Scientist: One leucine on a long target helix sits amid binder side chains, a tyrosine among them. It belongs to a tail fiber domain-containing protein from Bacillaceae.

The target reads: MYASEFNPASSVLYKDNIEPFSESGMDIVKDHPVFTYFLKSDLNEGIYDNKQIGFIAEAAPMLRKGDTINMYKGLSMNRKATQELITRLEEAEHKIADLEMAVN

The starting minibinder, our first template, reads: MSDEERRNFLQIMGYEAVEEAIEKAAKSGSKEAIRRLREATSELADLLEADSDDVDAFSSVHSRLLDLIA

The two are predicted to dock like this:
């Protein structure tokens, strides 16, 4: 399927039991490796120059639905990791400021 | 690797390099190392807070951090 845009239904009108995501997005991203691969269908058709990059469902437990990947979970996971990194960098900036004070 | 995937990789590796560089700078007490560390860390934070897609900027900051832990 191909479309000019994809707009998943996301209003609170369609969702219940909404809570903040409490797991570490950074740890989840680290545990969901990205691979290169060739599609078996391409190889069977003699197409050897269409290397892909992406997830393997069996190695992406949070994203996996059967033999497919939930792309919206992937986007959400990355956003969570970025937000955690910003917080951790703010804490690291505090540590560095303390070092500057100690040597100056 | 796509630019988005490189940026995502570099932001996590950049943070891990900051923490390692903090430990190294604390042991050395070097004012110059601490100054360079502060500048690189601040730039990484600015890139993340701006939701930047400038992969070259992320790569530059990462290289500067690696120099501090080498």
């Amino acid at each position: 399927m191909y479309a000019s845009e994809f707009n998943p239904a996301s209003s609170v009108l369609y969702k219940d039991n909404i809570e903040p995501f409490s797991e570490s997005g950074m740890d989840i991203v680290k545990d969901h490796p990205v691979f290169t691969y060739f599609l078996k269908s391409d190889l069977n058709e003699g197409i050897y120059d269409n290397k892909q990059i992406g997830f393997i469902a069996e190695a992406a437990p949070m994203l996996r639905k059967g033999d497919t990947i939930n792309m919206y979970k992937g986007l959400s996971m990355n956003r969570k990791a970025t937000q955690e990194l910003i917080t951790r960098l703010e804490e690291a900036e505090h540590k560095i400021a303390d070092l500057e004070m100690a040597v100056n | 690797m796509s630019d988005e995937e490189r940026r995502n990789f570099l932001q996590i590796m950049g943070y891990e390099a900051v923490e390692e560089a903090i430990e190294k700078a604390a042991k050395s007490g070097s004012k110059e190392a601490i100054r360079r560390l502060r500048e690189a860390t601040s730039e990484l934070a600015d890139l993340l807070e701006a939701d930047s897609d400038d992969v070259d900027a992320f790569s530059s900051v990462h290289s500067r951090l690696l120099d501090l832990i080498a």

Colleague: Every structure and binding effect here is computed, so however plausible, none is measured.

Scientist: The first step mutates the binder with p.Ala45Arg. Ala45 rests on that leucine, target Leu89. What happens?

Colleague: Predicted binding is essentially unchanged, so the template stays. Arg45 keeps Leu89, reaches target Glu90 and forms a salt bridge with Glu93, while binder Gln11 loses target Leu85. Gains and losses may cancel.

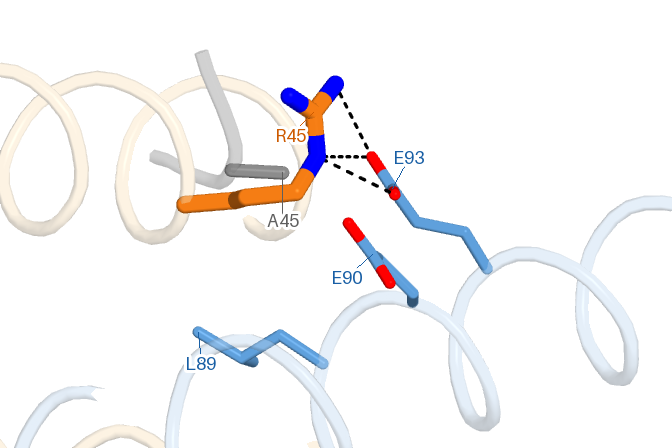
The p.Ala45Arg site with target Leu89, Glu90 and Glu93 (old side chain gray, new orange, target residues blue). Dashes in these pictures mark polar contacts in a single prediction; only those that persist from model to model count as bonds in the text.

Scientist: And p.Glu4Ala, where the glutamate has no lasting target contact?

Colleague: The modelled interface holds about level. Alanine makes no steady contact either, which probably explains it. Glu4 stays.

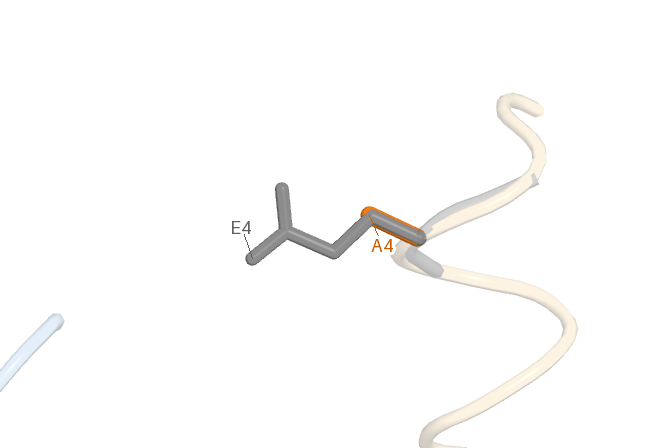
The p.Glu4Ala site, with no target residue near enough to draw.

Scientist: Next comes p.Ser2Ile/p.Glu5Gln/p.Ser30Asp. Of these, only Glu5 has a steady partner, target Ile53.

Colleague: Predicted binding is stronger, and this becomes the template. Ile2 lies against target Ile53, Gly54 and Phe55. Gln5 hydrogen-bonds to the backbone of target Val29 and His32 and touches Val34 and Phe55, while Asp30 stays free. Binder Glu4 and Asn8 gain target Asn78, though Gln11 loses Leu85. Nonpolar cover and an amide that can donate hydrogen bonds plausibly anchor the binder's N-terminus, but no single mutation can be credited.

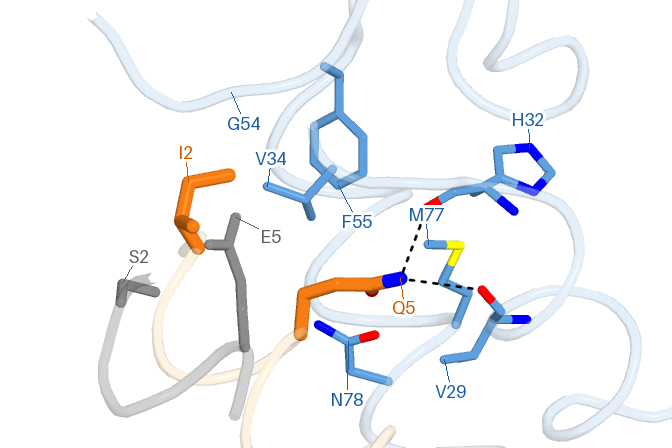
The p.Ser2Ile and p.Glu5Gln sites near target Val29, His32, Val34, Gly54 and Phe55, with the old binder overlaid on the new pose.

Scientist: On that template, what about p.Val18Tyr? Val18 only grazes target Leu89 and Ala92.

Colleague: The modelled interface deteriorates sharply, and no reliable pose emerges. The gap between the helices may be too narrow for an aromatic ring.

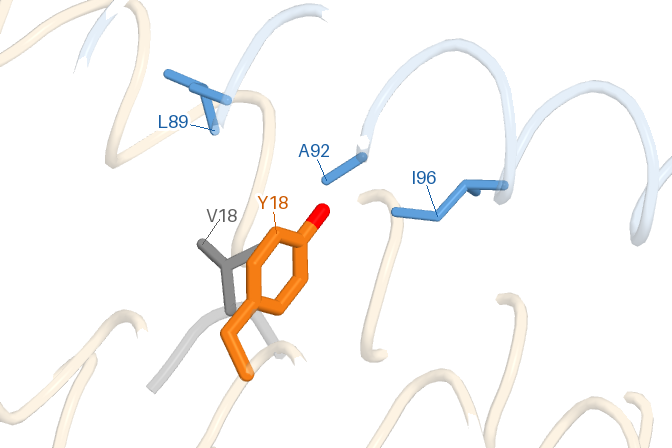
The p.Val18Tyr site with target Leu89, Ala92 and Ile96.

Scientist: Arg38 leans on target Ile96 and Glu100, forming a salt bridge with the latter. How does p.Arg38Ile fare?

Colleague: It is predicted to weaken binding greatly, leaving the binder's placement uncertain. Isoleucine is nonpolar like arginine's stem, but presumably lacks the reach and charge that Glu100 calls for.

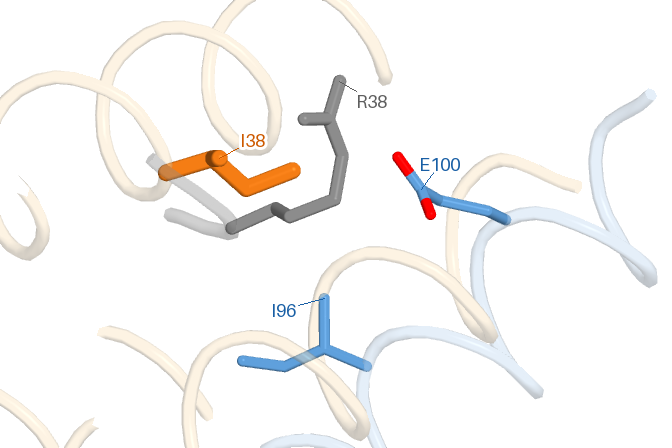
The p.Arg38Ile variant overlaid on the template's pose, with target Ile96 and Glu100.

Scientist: Then p.Glu19Asp, at the salt bridge to target Lys95?

Colleague: Predicted binding is weaker. Asp19 hardly reaches Lys95, and binder Phe9 loses target Val29. The charge is the same, but one methylene less seems too short for the pairing.

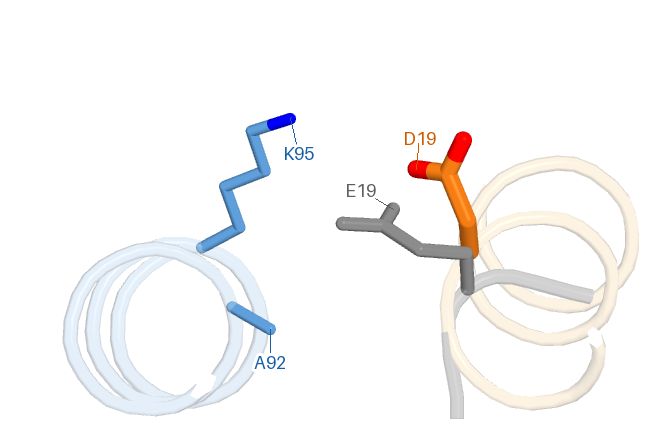
The p.Glu19Asp site with target Ala92 and Lys95.

Scientist: Leu37 sits against target Ile96. What does p.Leu37His do?

Colleague: It is predicted to destabilize the complex severely, with no dependable pose. A polar ring is probably a poor partner for that aliphatic surface.

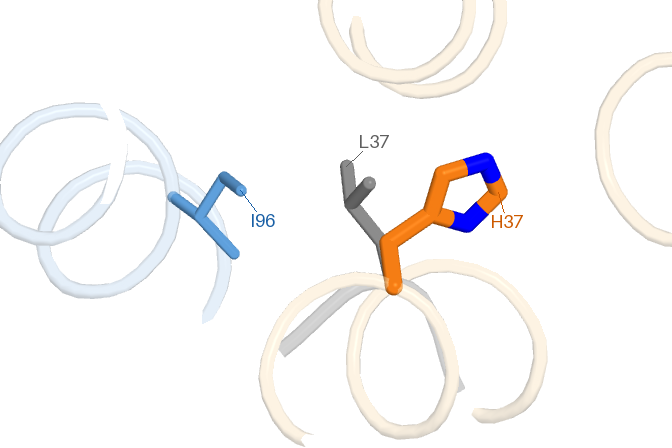
The p.Leu37His site with target Ile96.

Scientist: Consider p.Ile12Leu/p.Ile22Lys/p.Ala26Ile. Ile12 nestles among target Met26, Val29, Lys30 and Leu85; Ile22 meets Ala92, Lys95 and Ile96; Ala26 touches Leu99.

Colleague: Predicted binding is much weaker. Leu12 retains only target Lys30 and Lys22 only Ile96, while Ile26 keeps Leu99. Binder Ile2 also loses target Gly54 and Phe55, and Glu4 loses Asn78. Thinner hydrophobic packing is a likely cause, though the mutations can't be separated.

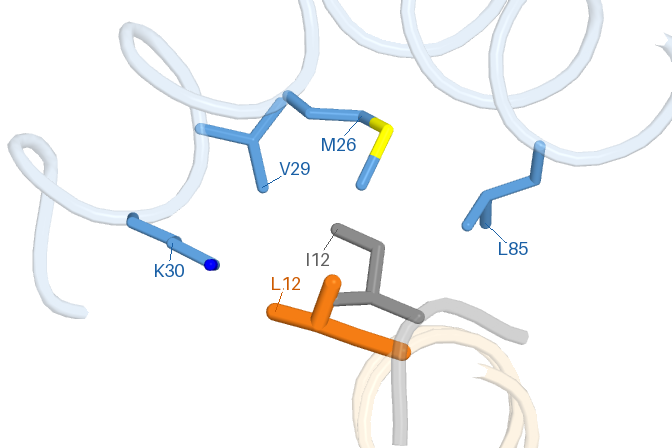
The p.Ile12Leu site with target Met26, Val29, Lys30 and Leu85.

Scientist: What of p.Ile12Phe/p.Ile22Thr/p.Ile34Val? It replaces those same two isoleucines, plus one lying on target Leu99, Glu100 and Val103.

Colleague: The modelled interface deteriorates badly, and the pose is unresolved. Phenylalanine may crowd its pocket while threonine and valine underfill theirs; any of them could be responsible.

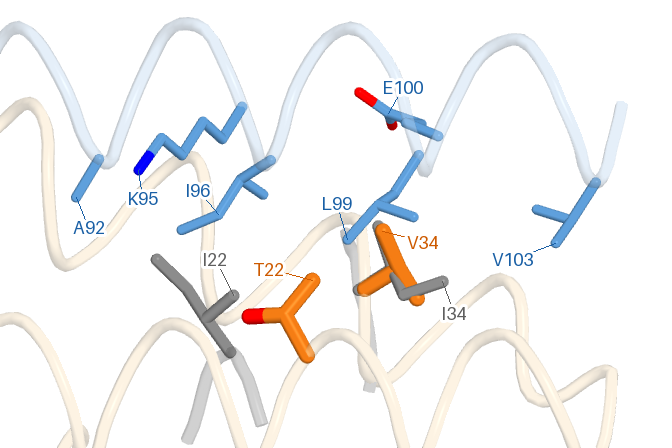
The p.Ile22Thr and p.Ile34Val sites with target Ala92, Lys95, Ile96, Leu99, Glu100 and Val103.

Scientist: Now p.Val18Met/p.Ala25Val/p.Leu37Glu. Val18 brushes target Leu89 and Ala92, Ala25 skims Leu99, and Leu37 contacts Ile96.

Colleague: Together they are predicted to weaken binding drastically, without a trustworthy pose. Burying a carboxylate beside Ile96 would be costly, consistent with the histidine result, but extra bulk at binder positions 18 and 25 could also contribute.

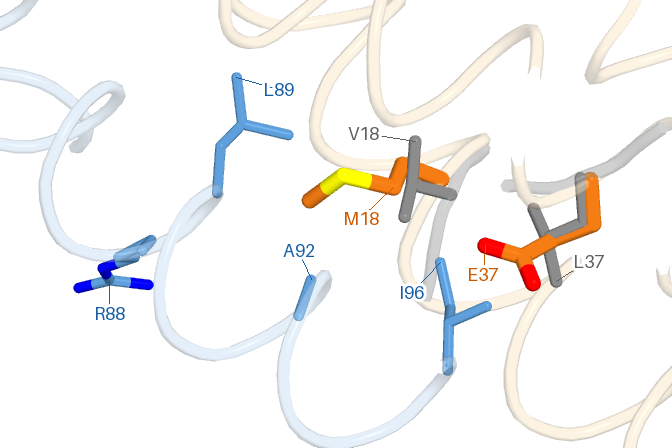
The p.Val18Met and p.Leu37Glu sites overlaid on the template's pose, with target Arg88, Leu89, Ala92 and Ile96.

Scientist: Tyr15 spans target Met26, Leu85, Arg88 and Leu89. How about p.Tyr15Arg?

Colleague: Predicted binding becomes far weaker. Arg15 loses Met26 and keeps the rest, but brings positive charge close to Arg88. Binder Ile2 also comes away from target Ile53, Gly54 and Phe55. Repulsion and the missing ring may shift the whole helix.

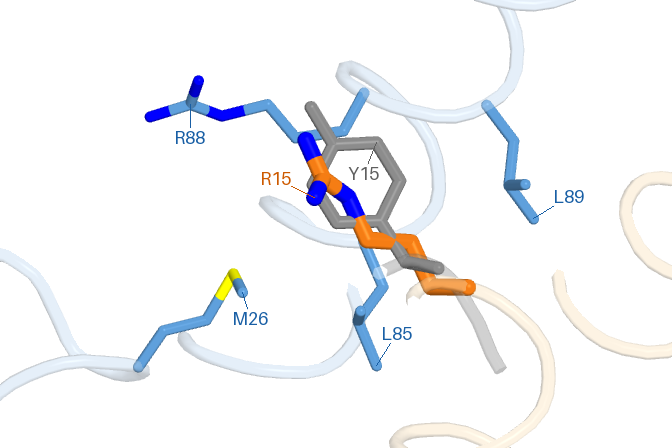
The p.Tyr15Arg site with target Met26, Leu85, Arg88 and Leu89.

Scientist: Take p.Gln5Asp/p.Ile22Trp/p.Arg38Tyr. Gln5 bonds to the target backbone at Val29 and His32, Ile22 meets Ala92, Lys95 and Ile96, and Arg38 pairs with Glu100.

Colleague: The combination is predicted to destabilize the complex greatly, and no convincing pose appears. Aspartate can't donate hydrogen bonds as glutamine does, tryptophan may be too large, and tyrosine forfeits the salt bridge. Their shares are unknown.

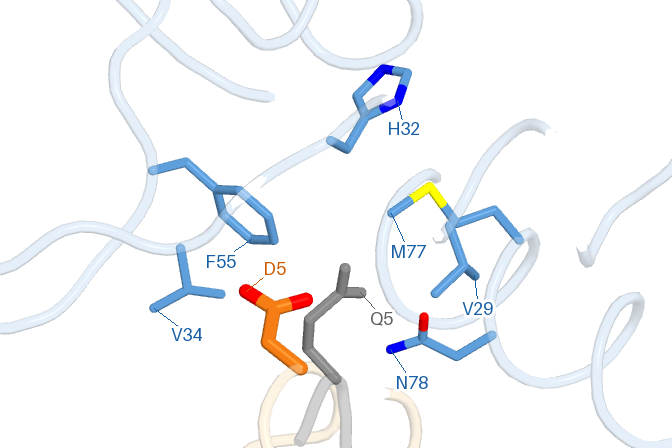
The p.Gln5Asp site overlaid on the template's pose, with target Val29, His32, Val34, Phe55 and Asn78.

Scientist: And p.Ile34Leu, where isoleucine covers target Leu99, Glu100 and Val103?

Colleague: The modelled interface deteriorates. Leu34 keeps those partners, so local contacts don't explain it. Far away, binder Ile2 loses target Gly54 and Phe55, and Glu4 loses Asn78; perhaps the different branching tilts the binder.

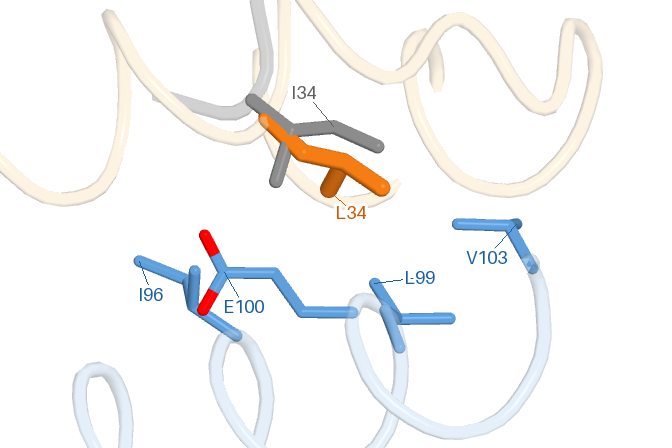
The p.Ile34Leu site with target Ile96, Leu99, Glu100 and Val103.

Scientist: What about p.Ile34Trp, against the same target patch?

Colleague: That is predicted to weaken binding too. Trp34 trades target Val103 for Ile96. Binder Ile22, Ala26 and Arg38 lose target Ala92, Leu99 and Ile96 respectively, and binder Glu49 nears the like-charged target Glu93. With leucine also falling short, shape seems to matter beyond hydrophobicity.

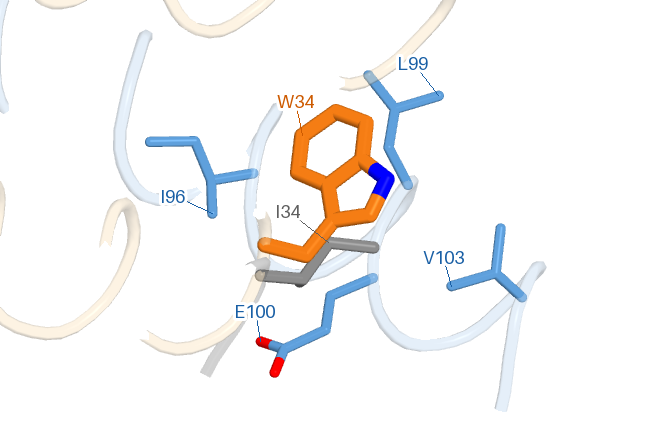
The p.Ile34Trp site with target Ile96, Leu99, Glu100 and Val103.

Scientist: Leu48 lies across target Leu85, Ile86 and Leu89. What follows from p.Leu48Gly?

Colleague: Much weaker predicted binding, and a pose too uncertain to read. Glycine likely leaves that hydrophobic patch uncovered and may loosen the binder's second helix.

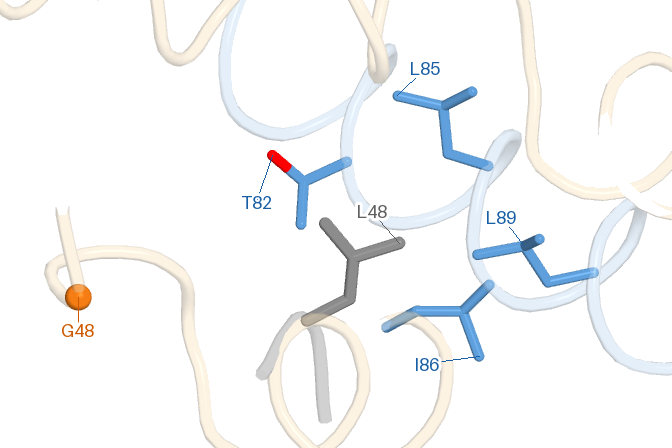
The p.Leu48Gly variant overlaid on the template's pose, with target Thr82, Leu85, Ile86 and Leu89.

Scientist: How does p.Lys27Arg go? The lysine has no stable partner on the target.

Colleague: The modelled interface improves, making this the new template. Arg27 has no steady contact either. Elsewhere, binder Gln5 gains a hydrogen bond to target Asn78, Asn8 loses its bond to that residue's backbone, and Phe9 loses target Val29. These shifts offer no clear explanation.

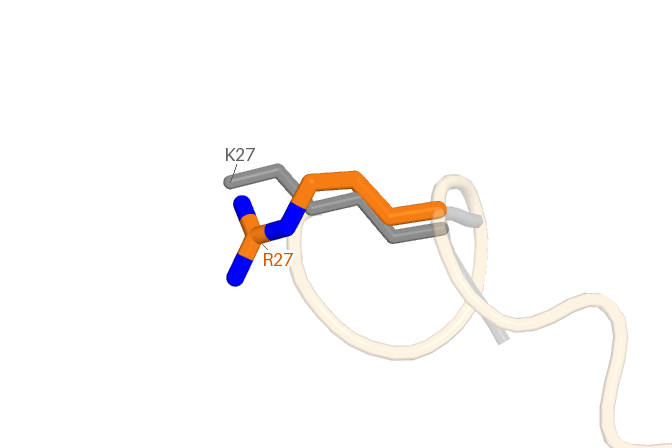
The p.Lys27Arg site, with no target residue near enough to draw.

Scientist: Then p.Asn8Met/p.Ile12Val/p.Ile34Val? Asn8 touches target Val29 and hydrogen-bonds to Asn78 and Thr82; Ile12 fills the Met26 and Leu85 pocket, and Ile34 covers Leu99 and Val103.

Colleague: Predicted binding is far weaker, with no credible pose. Methionine gives up the amide's hydrogen bonds and each valine removes a carbon from the packing, so the blame may be shared.

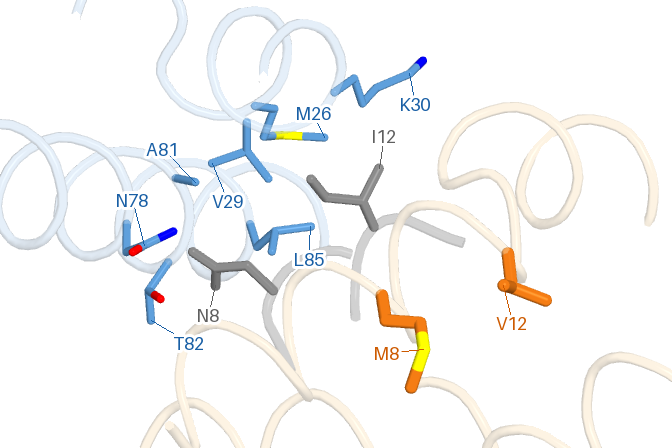
The p.Asn8Met and p.Ile12Val sites overlaid on the template's pose, with target Met26, Val29, Asn78, Thr82 and Leu85.

Scientist: Which design comes out best overall?

Colleague: The one carrying p.Ser2Ile/p.Glu5Gln/p.Lys27Arg/p.Ser30Asp. Its predicted binding is much stronger than the starting design's, and its interface is modelled with confidence.

Its sequence is: MIDEQRRNFLQIMGYEAVEEAIEKAARSGDKEAIRRLREATSELADLLEADSDDVDAFSSVHSRLLDLIA

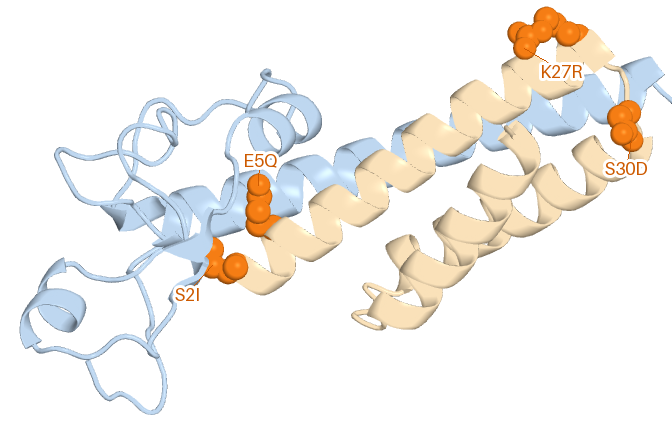
The final complex, with the target pale blue, the binder pale orange and side chains that differ from the start as orange spheres.

Scientist: So what does this target want from a binder?

Colleague: The predictions favor closely fitted nonpolar side chains along its long helix: binder Tyr15 and Leu48 over target Leu85 and Leu89, Leu37 on Ile96, and Ile34 on Leu99 and Val103. Binder Ile12 and Ile22 appear to belong with them, though they change only in combinations. At the edges, long charged side chains are preferred, with binder Glu19 reaching target Lys95 and Arg38 reaching Glu100. The N-terminal region seems best served by nonpolar Ile2 on target Phe55 and by amides at binder positions 5 and 8, bonding to the target backbone, Asn78 and Thr82.

The predictions argue against a bulky ring at binder position 18, polar groups at 37, glycine at 48, positive charge beside target Arg88, and shortened salt-bridge partners. Even swapping isoleucine for leucine at binder position 34 is disfavored.